Antibody loops against a colicin E5-related ribonuclease

A glutamate in a short loop between two strands is the landmark of this site, with aromatic side chains from both chains of the starting antibody Fv gathered around it. The target is a bacterial colicin E5-related ribonuclease.

Target sequence: MGGVTKRVTTQFEKKIEKQMGKRGWDKDSVNSTIESPHKTVSTRDTRWNSDGTRRDEPATAYIREDGHYVVRNDNDGTIVQISNLNKADWRSPFE

Starting design: VH: QVQLVQSGAEVKKPGSSVKVSCKASGYTFKYRYINWVRQAPGQGLEWMGRVNLNSGDTDYAEKFKKRVTITADKSTSTAYMELSSLRSEDTAVYYCARGNWPSFGAAYWGQGTLVTVSS VL: EIVLTQSPDFQSVTPKEKVTITCSANSALYAVYWYQQKPDQSPKLWVHGTSKRASGVPSRFSGSGSGTDFTLTINSLEAEDAATYYCHHAYGRRQTFGGGTKVEIK

Co-folded model of the target and the binder:
């Protein structure tokens, strides 16, 4: 997938914005990671909907050289997951 | 052009502290981390820690975390490294250095600050 | 903490011969960086992203490797290449340098 960024607008829901503060991210660092990742990995957005159903939508993990990452839903640009920049012994779940 | 200009050489007594400054100029990069790296005479490079100039967030090497405090002044684009409880083995050249996003390799280095700890 | 072990500590090499420097990590990395340092000078970034030469670095230098094993190669040593070379990683929030490899002209 060689560095191609899909043309969606990144969306930050209130839950993720709160988590970003706790995990050491801000919107600029998220956007920079998506714009210029070290690598990308295809994954899935499997978040639960409010009606009790589970999503299964394409998403992309954008990974930095330090192993930290952001996951964005490919369809709507919603940030699904972020790694914890504040964790000193962080190990990426991606290869 | 990016420049990192450090404060001048210092001579310190054991048990005291030293605070070295590193002023960044040129232009603004994303992920503006300033790293601190030291080198004792005839020895290799040691990473001490880093600070994000925008957020002030820090990371420290385990060896130094109890004695080093790294800070940033965003308004002046200046990072500071303070090393306390100095010993003779802390005699070294102290460098600041930064990457060039998206690479985390240190593309820009300050001129180095010699800190000599002697009685 | 990720430890980088460089080998050898020292090489004395005849001009035009090949120099190989290795850097081994105790845990897998996405990238390493290489620096050249001459006496009384700041280090200079030489290779980044494991294999990408920094601006102005001669094509006789190449970096390679993945996972835990990385190499810096000088395919035909020149006099100005005499220096100490360090590998470095920035995986996670902490960074370390290798111990260095001093390269001299024989």
């Amino acid at each position: 997938m060689g560095g191609v960024t899909k043309r969606v607008t990144t969306q930050f829901e209130k839950k993720i914005e709160k988590q970003m503060g706790k995990r050491g991210w801000d919107k600029d660092s998220v956007n920079s990671t998506i714009e210029s990742p070290h690598k990308t990995v295809s994954t899935r957005d499997t978040r639960w909907n409010s009606d009790g159903t589970r999503r299964d939508e394409p998403a992309t993990a954008y990974i930095r050289e330090d192993g930290h990452y952001v996951v964005r839903n490919d369809n709507d640009g919603t940030i699904v997951q972020i790694s914890n920049l504040n964790k000193a012994d962080w190990r990426s779940p991606f290869e | 052009q990016v420049q990192l200009v450090q404060s001048g050489a210092e001579v310190k007594k054991p048990g005291s502290s030293v605070k070295v400054s590193c002023k960044a100029s040129g232009y603004t990069f994303k992920y503006r981390y300033i790293n601190w790296v030291r080198q004792a005479p005839g020895q290799g490079l040691e990473w001490m820690g880093r600070v994000n100039l925008n957020s002030g967030d820090t990371d420290y090497a385990e060896k130094f975390k109890k004695r080093v405090t790294i800070t940033a002044d965003k308004s002046t684009s200046t990072a500071y490294m303070e090393l306390s409880s100095l010993r003779s083995e802390d005699t070294a050249v102290y460098y600041c250095a930064r990457g060039n996003w998206p690479s985390f390799g240190a593309a820009y280095w300050g001129q180095g600050t010699l800190v000599t700890v002697s009685s | 903490e990720i430890v980088l072990t460089q080998s050898p500590d020292f090489q004395s090499v005849t001009p035009k011969e090949k120099v190989t420097i290795t850097c081994s990590a105790n845990s897998a990395l996405y990238a390493v960086y290489w620096y050249q340092q001459k006496p009384d000078q700041s280090p200079k970034l030489w290779v980044h992203g494991t294999s990408k030469r920094a601006s102005g670095v001669p094509s006789r230098f190449s970096g390679s490797g993945s996972g835990t094993d990385f190499t810096l190669t000088i395919n035909s040593l020149e006099a100005e290449d005499a220096a100490t070379y360090y590998c470095h990683h920035a995986y996670g929030r902490r960074q370390t340098f290798g111990g260095g490899t001093k390269v001299e002209i024989k």

Every structure and binding outcome here comes from computation rather than experiment. HC and LC mark the antibody's heavy and light chains, each numbered sequentially. The glutamate is target E65, contacted by HC F104, LC Y30 and LC Y33. The starting design is the first running best.

Design 1, with HC Y31R, LC A31I and LC Y33F, is predicted to weaken binding sharply. No reliable pose emerges. HC Y31 has no steady contact to lose, and LC A31 only grazes target E65. Phenylalanine, however, lacks the hydroxyl through which LC Y33 can hydrogen-bond to E65, a plausible cost.

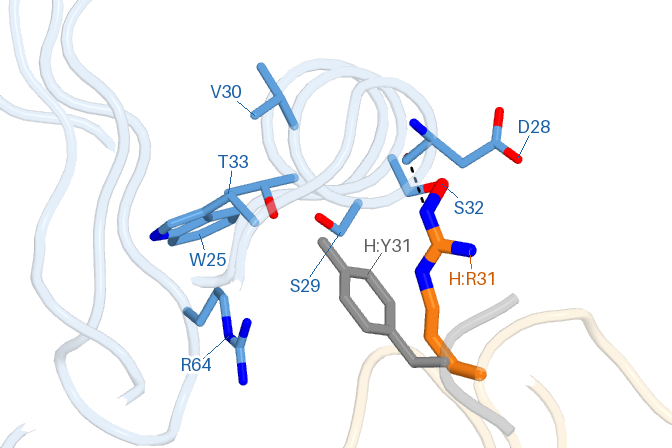
HC Y31R near target D28 and S32, with the old side chain gray, the new one orange and target residues blue. These views use one predicted model apiece and draw its polar contacts as dashes; the discussion ignores those that don't recur across predictions.

Design 2, the LC A28D, Y30N and R94F variant, shows reduced predicted binding. Its placement is uncertain. LC A28 and R94 make little contact beforehand, whereas LC Y30 lies against target H38, I63, E65, G67 and E95. Asparagine is probably too small to cover that surface.

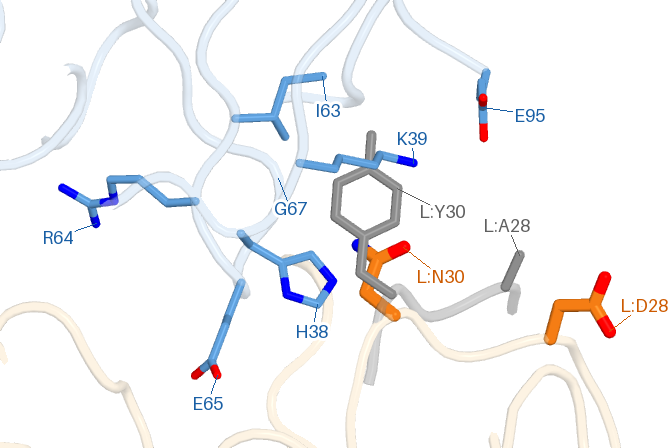
LC Y30N and A28D with target H38, I63 and E65.

For design 3, with HC Y31K, HC S55T and LC R93N, the computed verdict is strongly favorable. HC K31 forms a salt bridge with D28 on a target helix, where tyrosine had no steady partner. HC T55 stays unengaged. LC N93 keeps arginine's hydrogen bond to the target L85 backbone, bonds to H68, and packs against A88 instead of L85 and N86. Elsewhere, HC N54 bonds to target D26 and LC R94 pairs with D89, while HC K30 loses its salt bridge to E35. Better matching of charges and polar groups may explain the gain. All three swaps carry forward in the new running best.

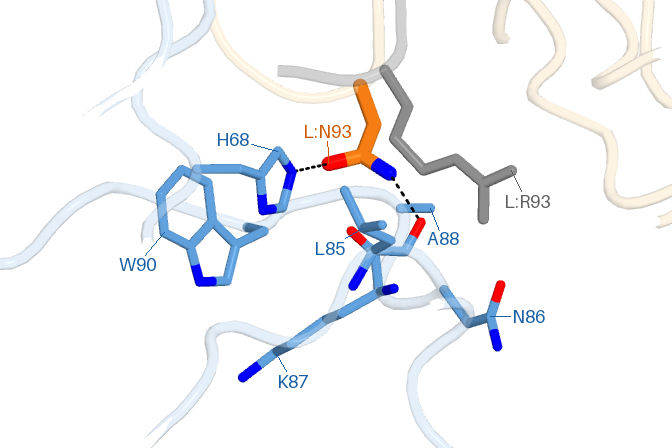
LC R93N with target H68, L85 and A88.

Design 4, adding HC D57N and LC G92K, is predicted to strengthen binding. The HC aspartate only brushes target G24 and N86, but the neutral asparagine packs and hydrogen-bonds with N86. LC K92 retains glycine's backbone bond to target D66, and its long side chain lies against W90, bonds to that residue's backbone and forms a salt bridge with E95. These additions seem to outweigh lost LC contacts with target R91 and the F94 backbone. This becomes the running best.

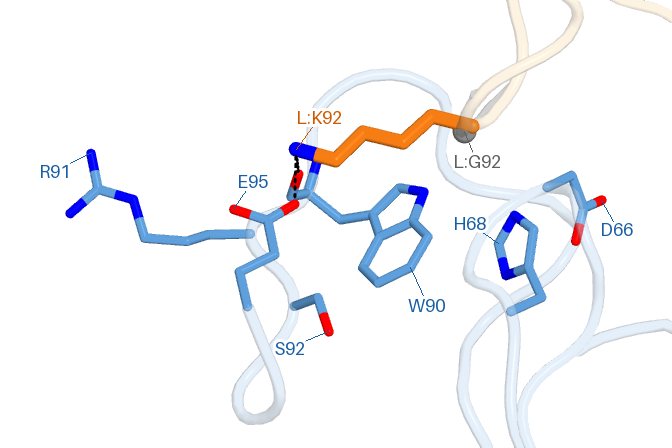
LC G92K with target D66, W90 and E95.

Design 5, the HC T55N and W101Q variant, shows greatly reduced modelled binding. HC position 55 remains marginal. HC W101, in CDR-H3, rests on target S32, T33 and R64, and glutamine holds none of them. Packing of HC K31 on target D28 and HC P102 on S36 also disappears, suggesting that the broad ring supports its neighbors. Design 4 stays the running best.

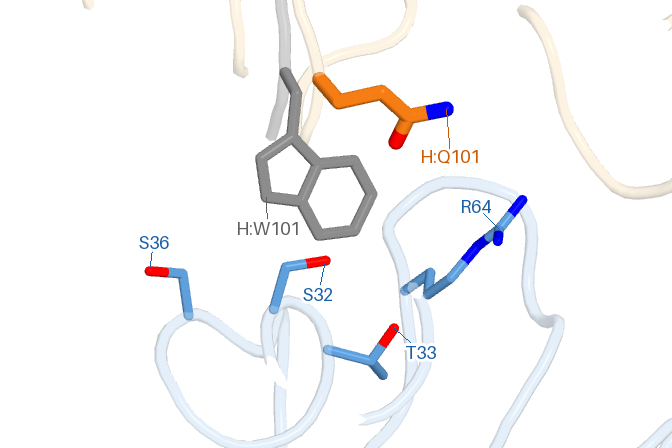
HC W101Q with target S32, T33 and R64.

Looking at HC P102K and LC N93V in design 6, the predicted verdict is strongly unfavorable. The pose is unresolved. HC P102 sits against target S36 and probably stiffens CDR-H3. In the running best, LC N93 bonds to target H68, W90 and the L85 backbone, and valine has no polar group to replace its amide.

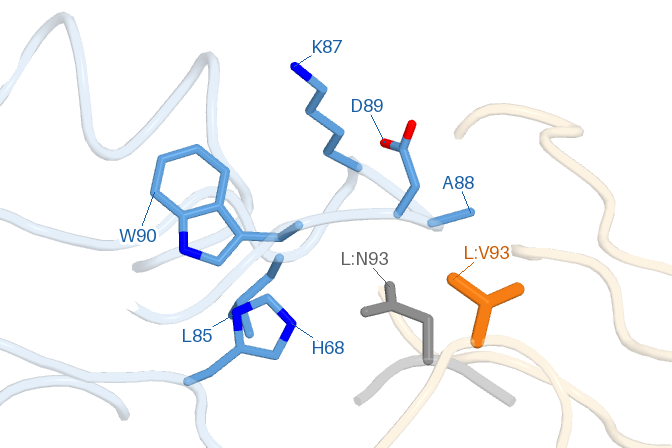
LC N93V with target H68, L85 and W90.

Design 7, combining HC D59P, LC Y30R and LC Y91W, is expected to weaken binding greatly. No dependable complex results. HC D59 has no steady target partner, but both tyrosines do: LC Y30 covers a patch including target H38 and K39, while LC Y91 packs on D66 and G67 and bonds to E95. Losing either arrangement could be costly.

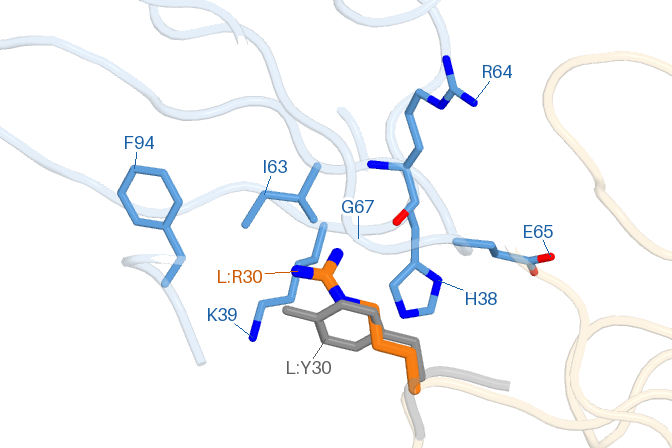
LC Y30R, laid onto the earlier design's pose, with target H38, K39 and I63.

Design 8, the HC N57R and LC G49E variant, shows much poorer predicted binding. Without a trustworthy pose, the explanation is tentative. Arginine may be too long for the fit HC N57 makes with target N86, and LC E49 would bring negative charge near target E65.

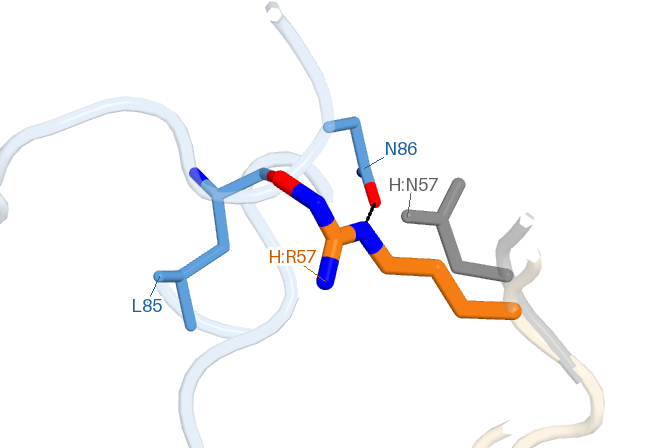
HC N57R with target L85 and N86.

For HC W101T and F104S, design 9, the computed verdict is heavily unfavorable. The antibody finds no settled position. Both CDR-H3 rings pack on target R64, with HC F104 also covering E65 and D66. Small polar side chains probably leave this surface unfilled.

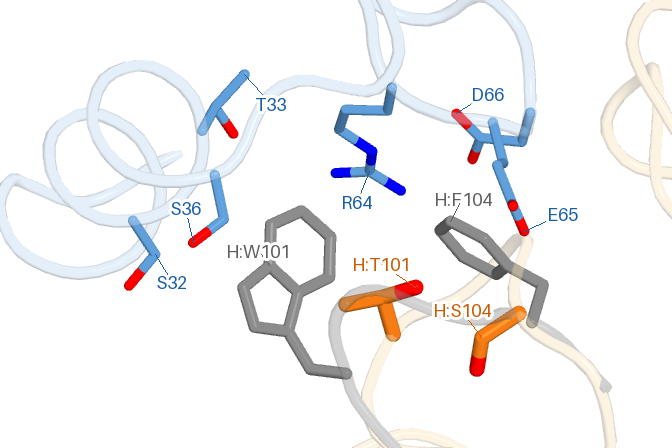
HC W101T and F104S, laid onto the earlier design's pose, with target S32, R64 and E65.

Design 10, with HC T55Y and LC G49N, is predicted to weaken binding substantially. HC position 55 trades a glancing touch on target G24 for one on D26. LC N49 now packs on target E65, while LC A31 loses its packing there. These modest shifts do not explain so large a drop.

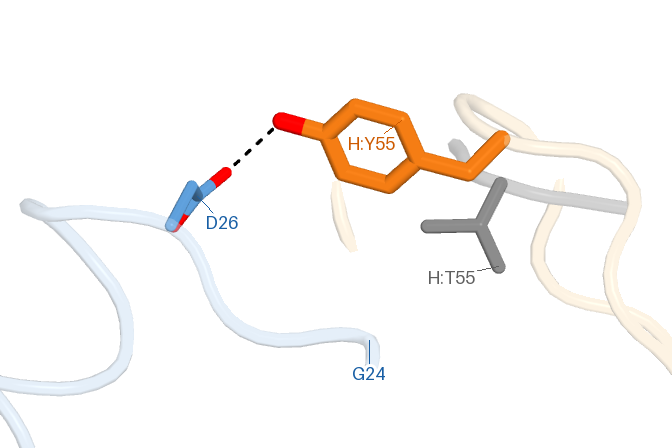
HC T55Y with target G24 and D26.

Design 11, the HC K31R and LC Y33V variant, shows sharply reduced computed binding. Its pose is unreliable. Arginine keeps the charge that pairs HC K31 with target D28, though in a bulkier shape. Valine removes both the ring and the hydroxyl that LC Y33 presents to target E65. Design 1 also combines HC R31 with loss of this tyrosine, so the effects remain entangled.

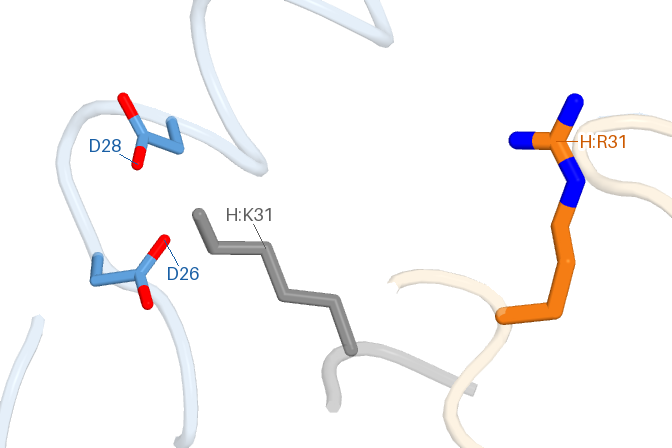
HC K31R, laid onto the earlier design's pose, with target D26 and D28.

Looking at design 12, HC N57S with HC S103Y, the predicted verdict is very unfavorable. HC S57 preserves the hydrogen bond to target N86 but loses the packing. HC Y103, like the serine before it, only skims target E65, and HC W101 comes away from R64. The extra bulk may disturb CDR-H3 without adding useful contact.

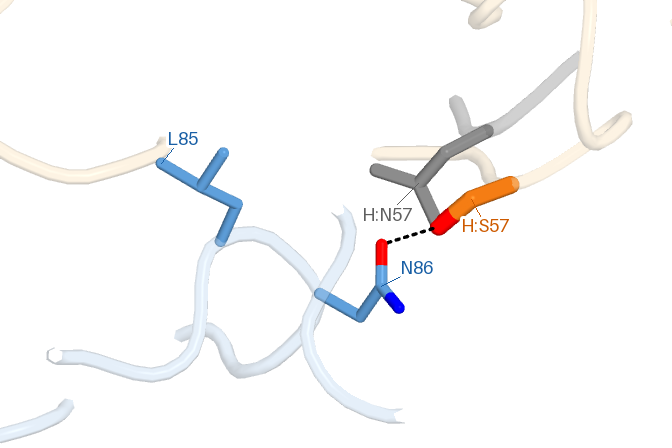
HC N57S with target L85 and N86.

Design 13, with HC N57E, LC Y91P and LC K92G, is expected to weaken binding severely. No convincing pose appears. Glutamate returns an acid to the position facing target N86, and glycine gives up lysine's reach to W90 and E95. Proline removes a ring from target D66 and G67 and may distort CDR-L3.

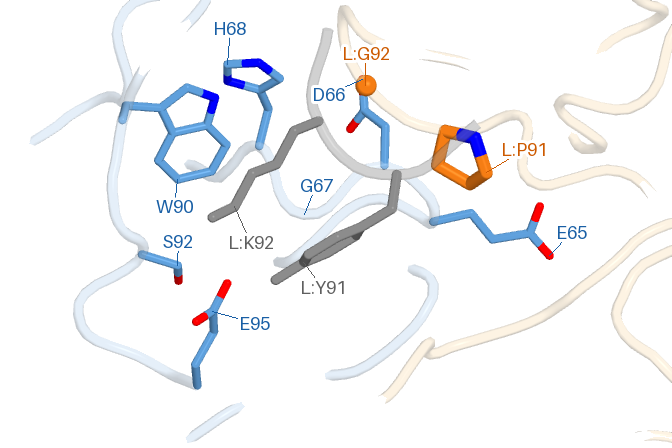
LC K92G and Y91P, laid onto the earlier design's pose, with target D66, W90 and E95.

Design 14, the LC G49L, N93F and R94K variant, shows far lower predicted binding. New contacts cannot be assigned reliably. Leucine may crowd target E65, and phenylalanine cannot reproduce the side-chain hydrogen bonds of LC N93. Lysine retains the charge that pairs LC R94 with target D89, though perhaps not the geometry.

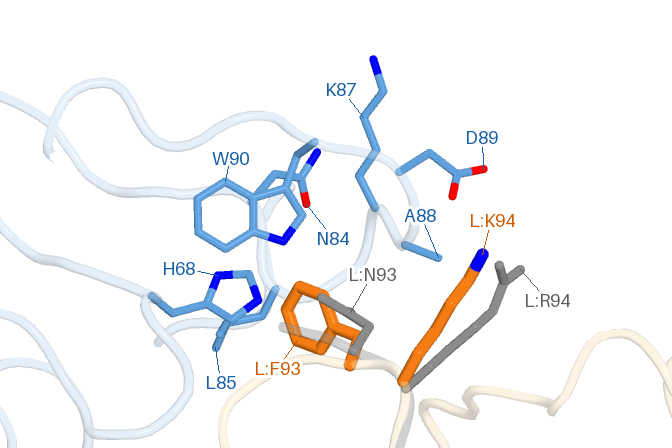
LC N93F and R94K, laid onto the earlier design's pose, with target H68, D89 and W90.

For LC Y33W and N93H, design 15, the modelled verdict is strongly unfavorable. The binding arrangement is unclear. Both replacements can hydrogen-bond, but they are larger and hold their polar atoms differently. They may miss the partners of the originals: target E65 for LC Y33, and H68, L85 and W90 for LC N93.

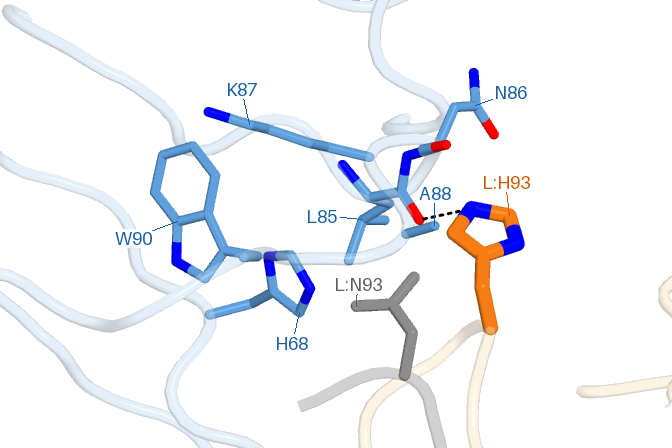
LC N93H with target H68, L85 and W90.

Design 16, with LC Y30R and Y91W, is predicted to weaken binding greatly. Of the tyrosine's patch, LC R30 keeps only target H38, and it sits near the like-charged K39. LC W91 still covers target D66 and G67 but merely packs on E95, without the hydrogen bond. HC N57 also loses its packing on target N86. The pair thus fares poorly even without design 7's proline.

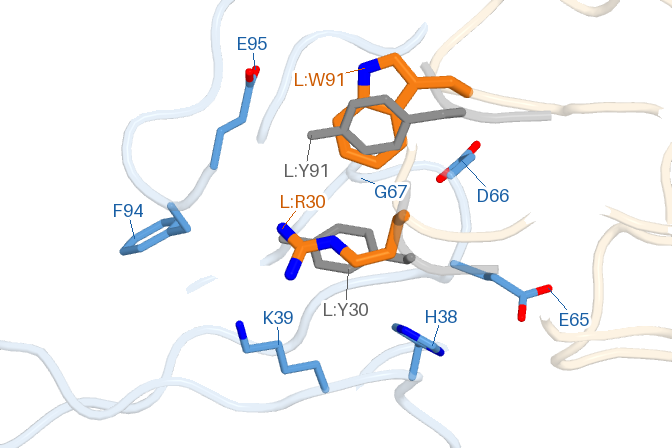
LC Y30R and Y91W with target H38, K39, D66 and E95.

Design 17, the HC P102A and LC N93K variant, shows much reduced predicted binding. There is no credible pose to inspect. Alanine may loosen CDR-H3 beside target S36, and lysine, which only donates hydrogen bonds, may not replace the compact amide between target H68, L85 and W90.

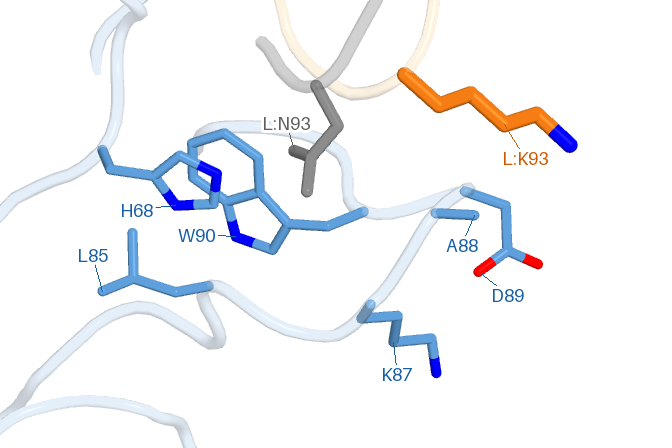
LC N93K with target H68, L85 and W90.

Design 4 is the best overall, with a confidently modelled interface and far better predicted binding than the start. It carries HC Y31K, S55T and D57N with LC G92K and R93N.

Final design: VH: QVQLVQSGAEVKKPGSSVKVSCKASGYTFKKRYINWVRQAPGQGLEWMGRVNLNTGNTDYAEKFKKRVTITADKSTSTAYMELSSLRSEDTAVYYCARGNWPSFGAAYWGQGTLVTVSS VL: EIVLTQSPDFQSVTPKEKVTITCSANSALYAVYWYQQKPDQSPKLWVHGTSKRASGVPSRFSGSGSGTDFTLTINSLEAEDAATYYCHHAYKNRQTFGGGTKVEIK

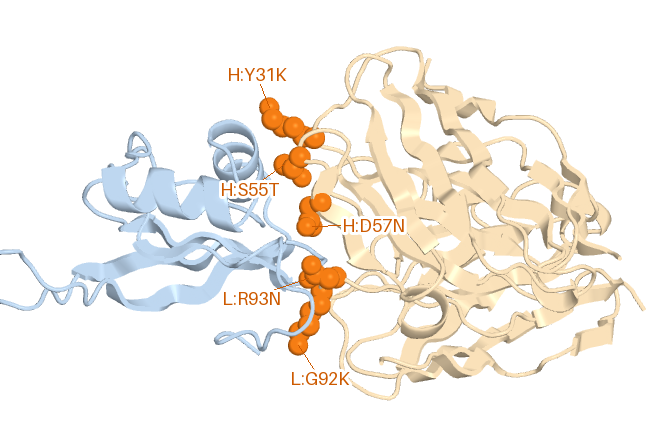
The final complex, with the target pale blue, the binder pale orange and side chains that differ from the start as orange spheres.

Because swaps come in groups, each positional preference is an inference. The predictions favor an aromatic core: HC W101 and F104 around target R64, with HC P102 between them, and tyrosines at LC 30, 33 and 91 around target E65, D66 and G67. At the rim, they favor positive charges facing acids: HC K31 to target D28, LC K92 to E95 and LC R94 to D89. Compact neutral amides suit HC 57, against target N86, and LC 93, among H68, L85 and W90. The predictions argue against shrinking the core rings, removing tyrosine hydroxyls, placing positive charge beside target K39, or adding bulk at LC 49, LC 93 or HC 103.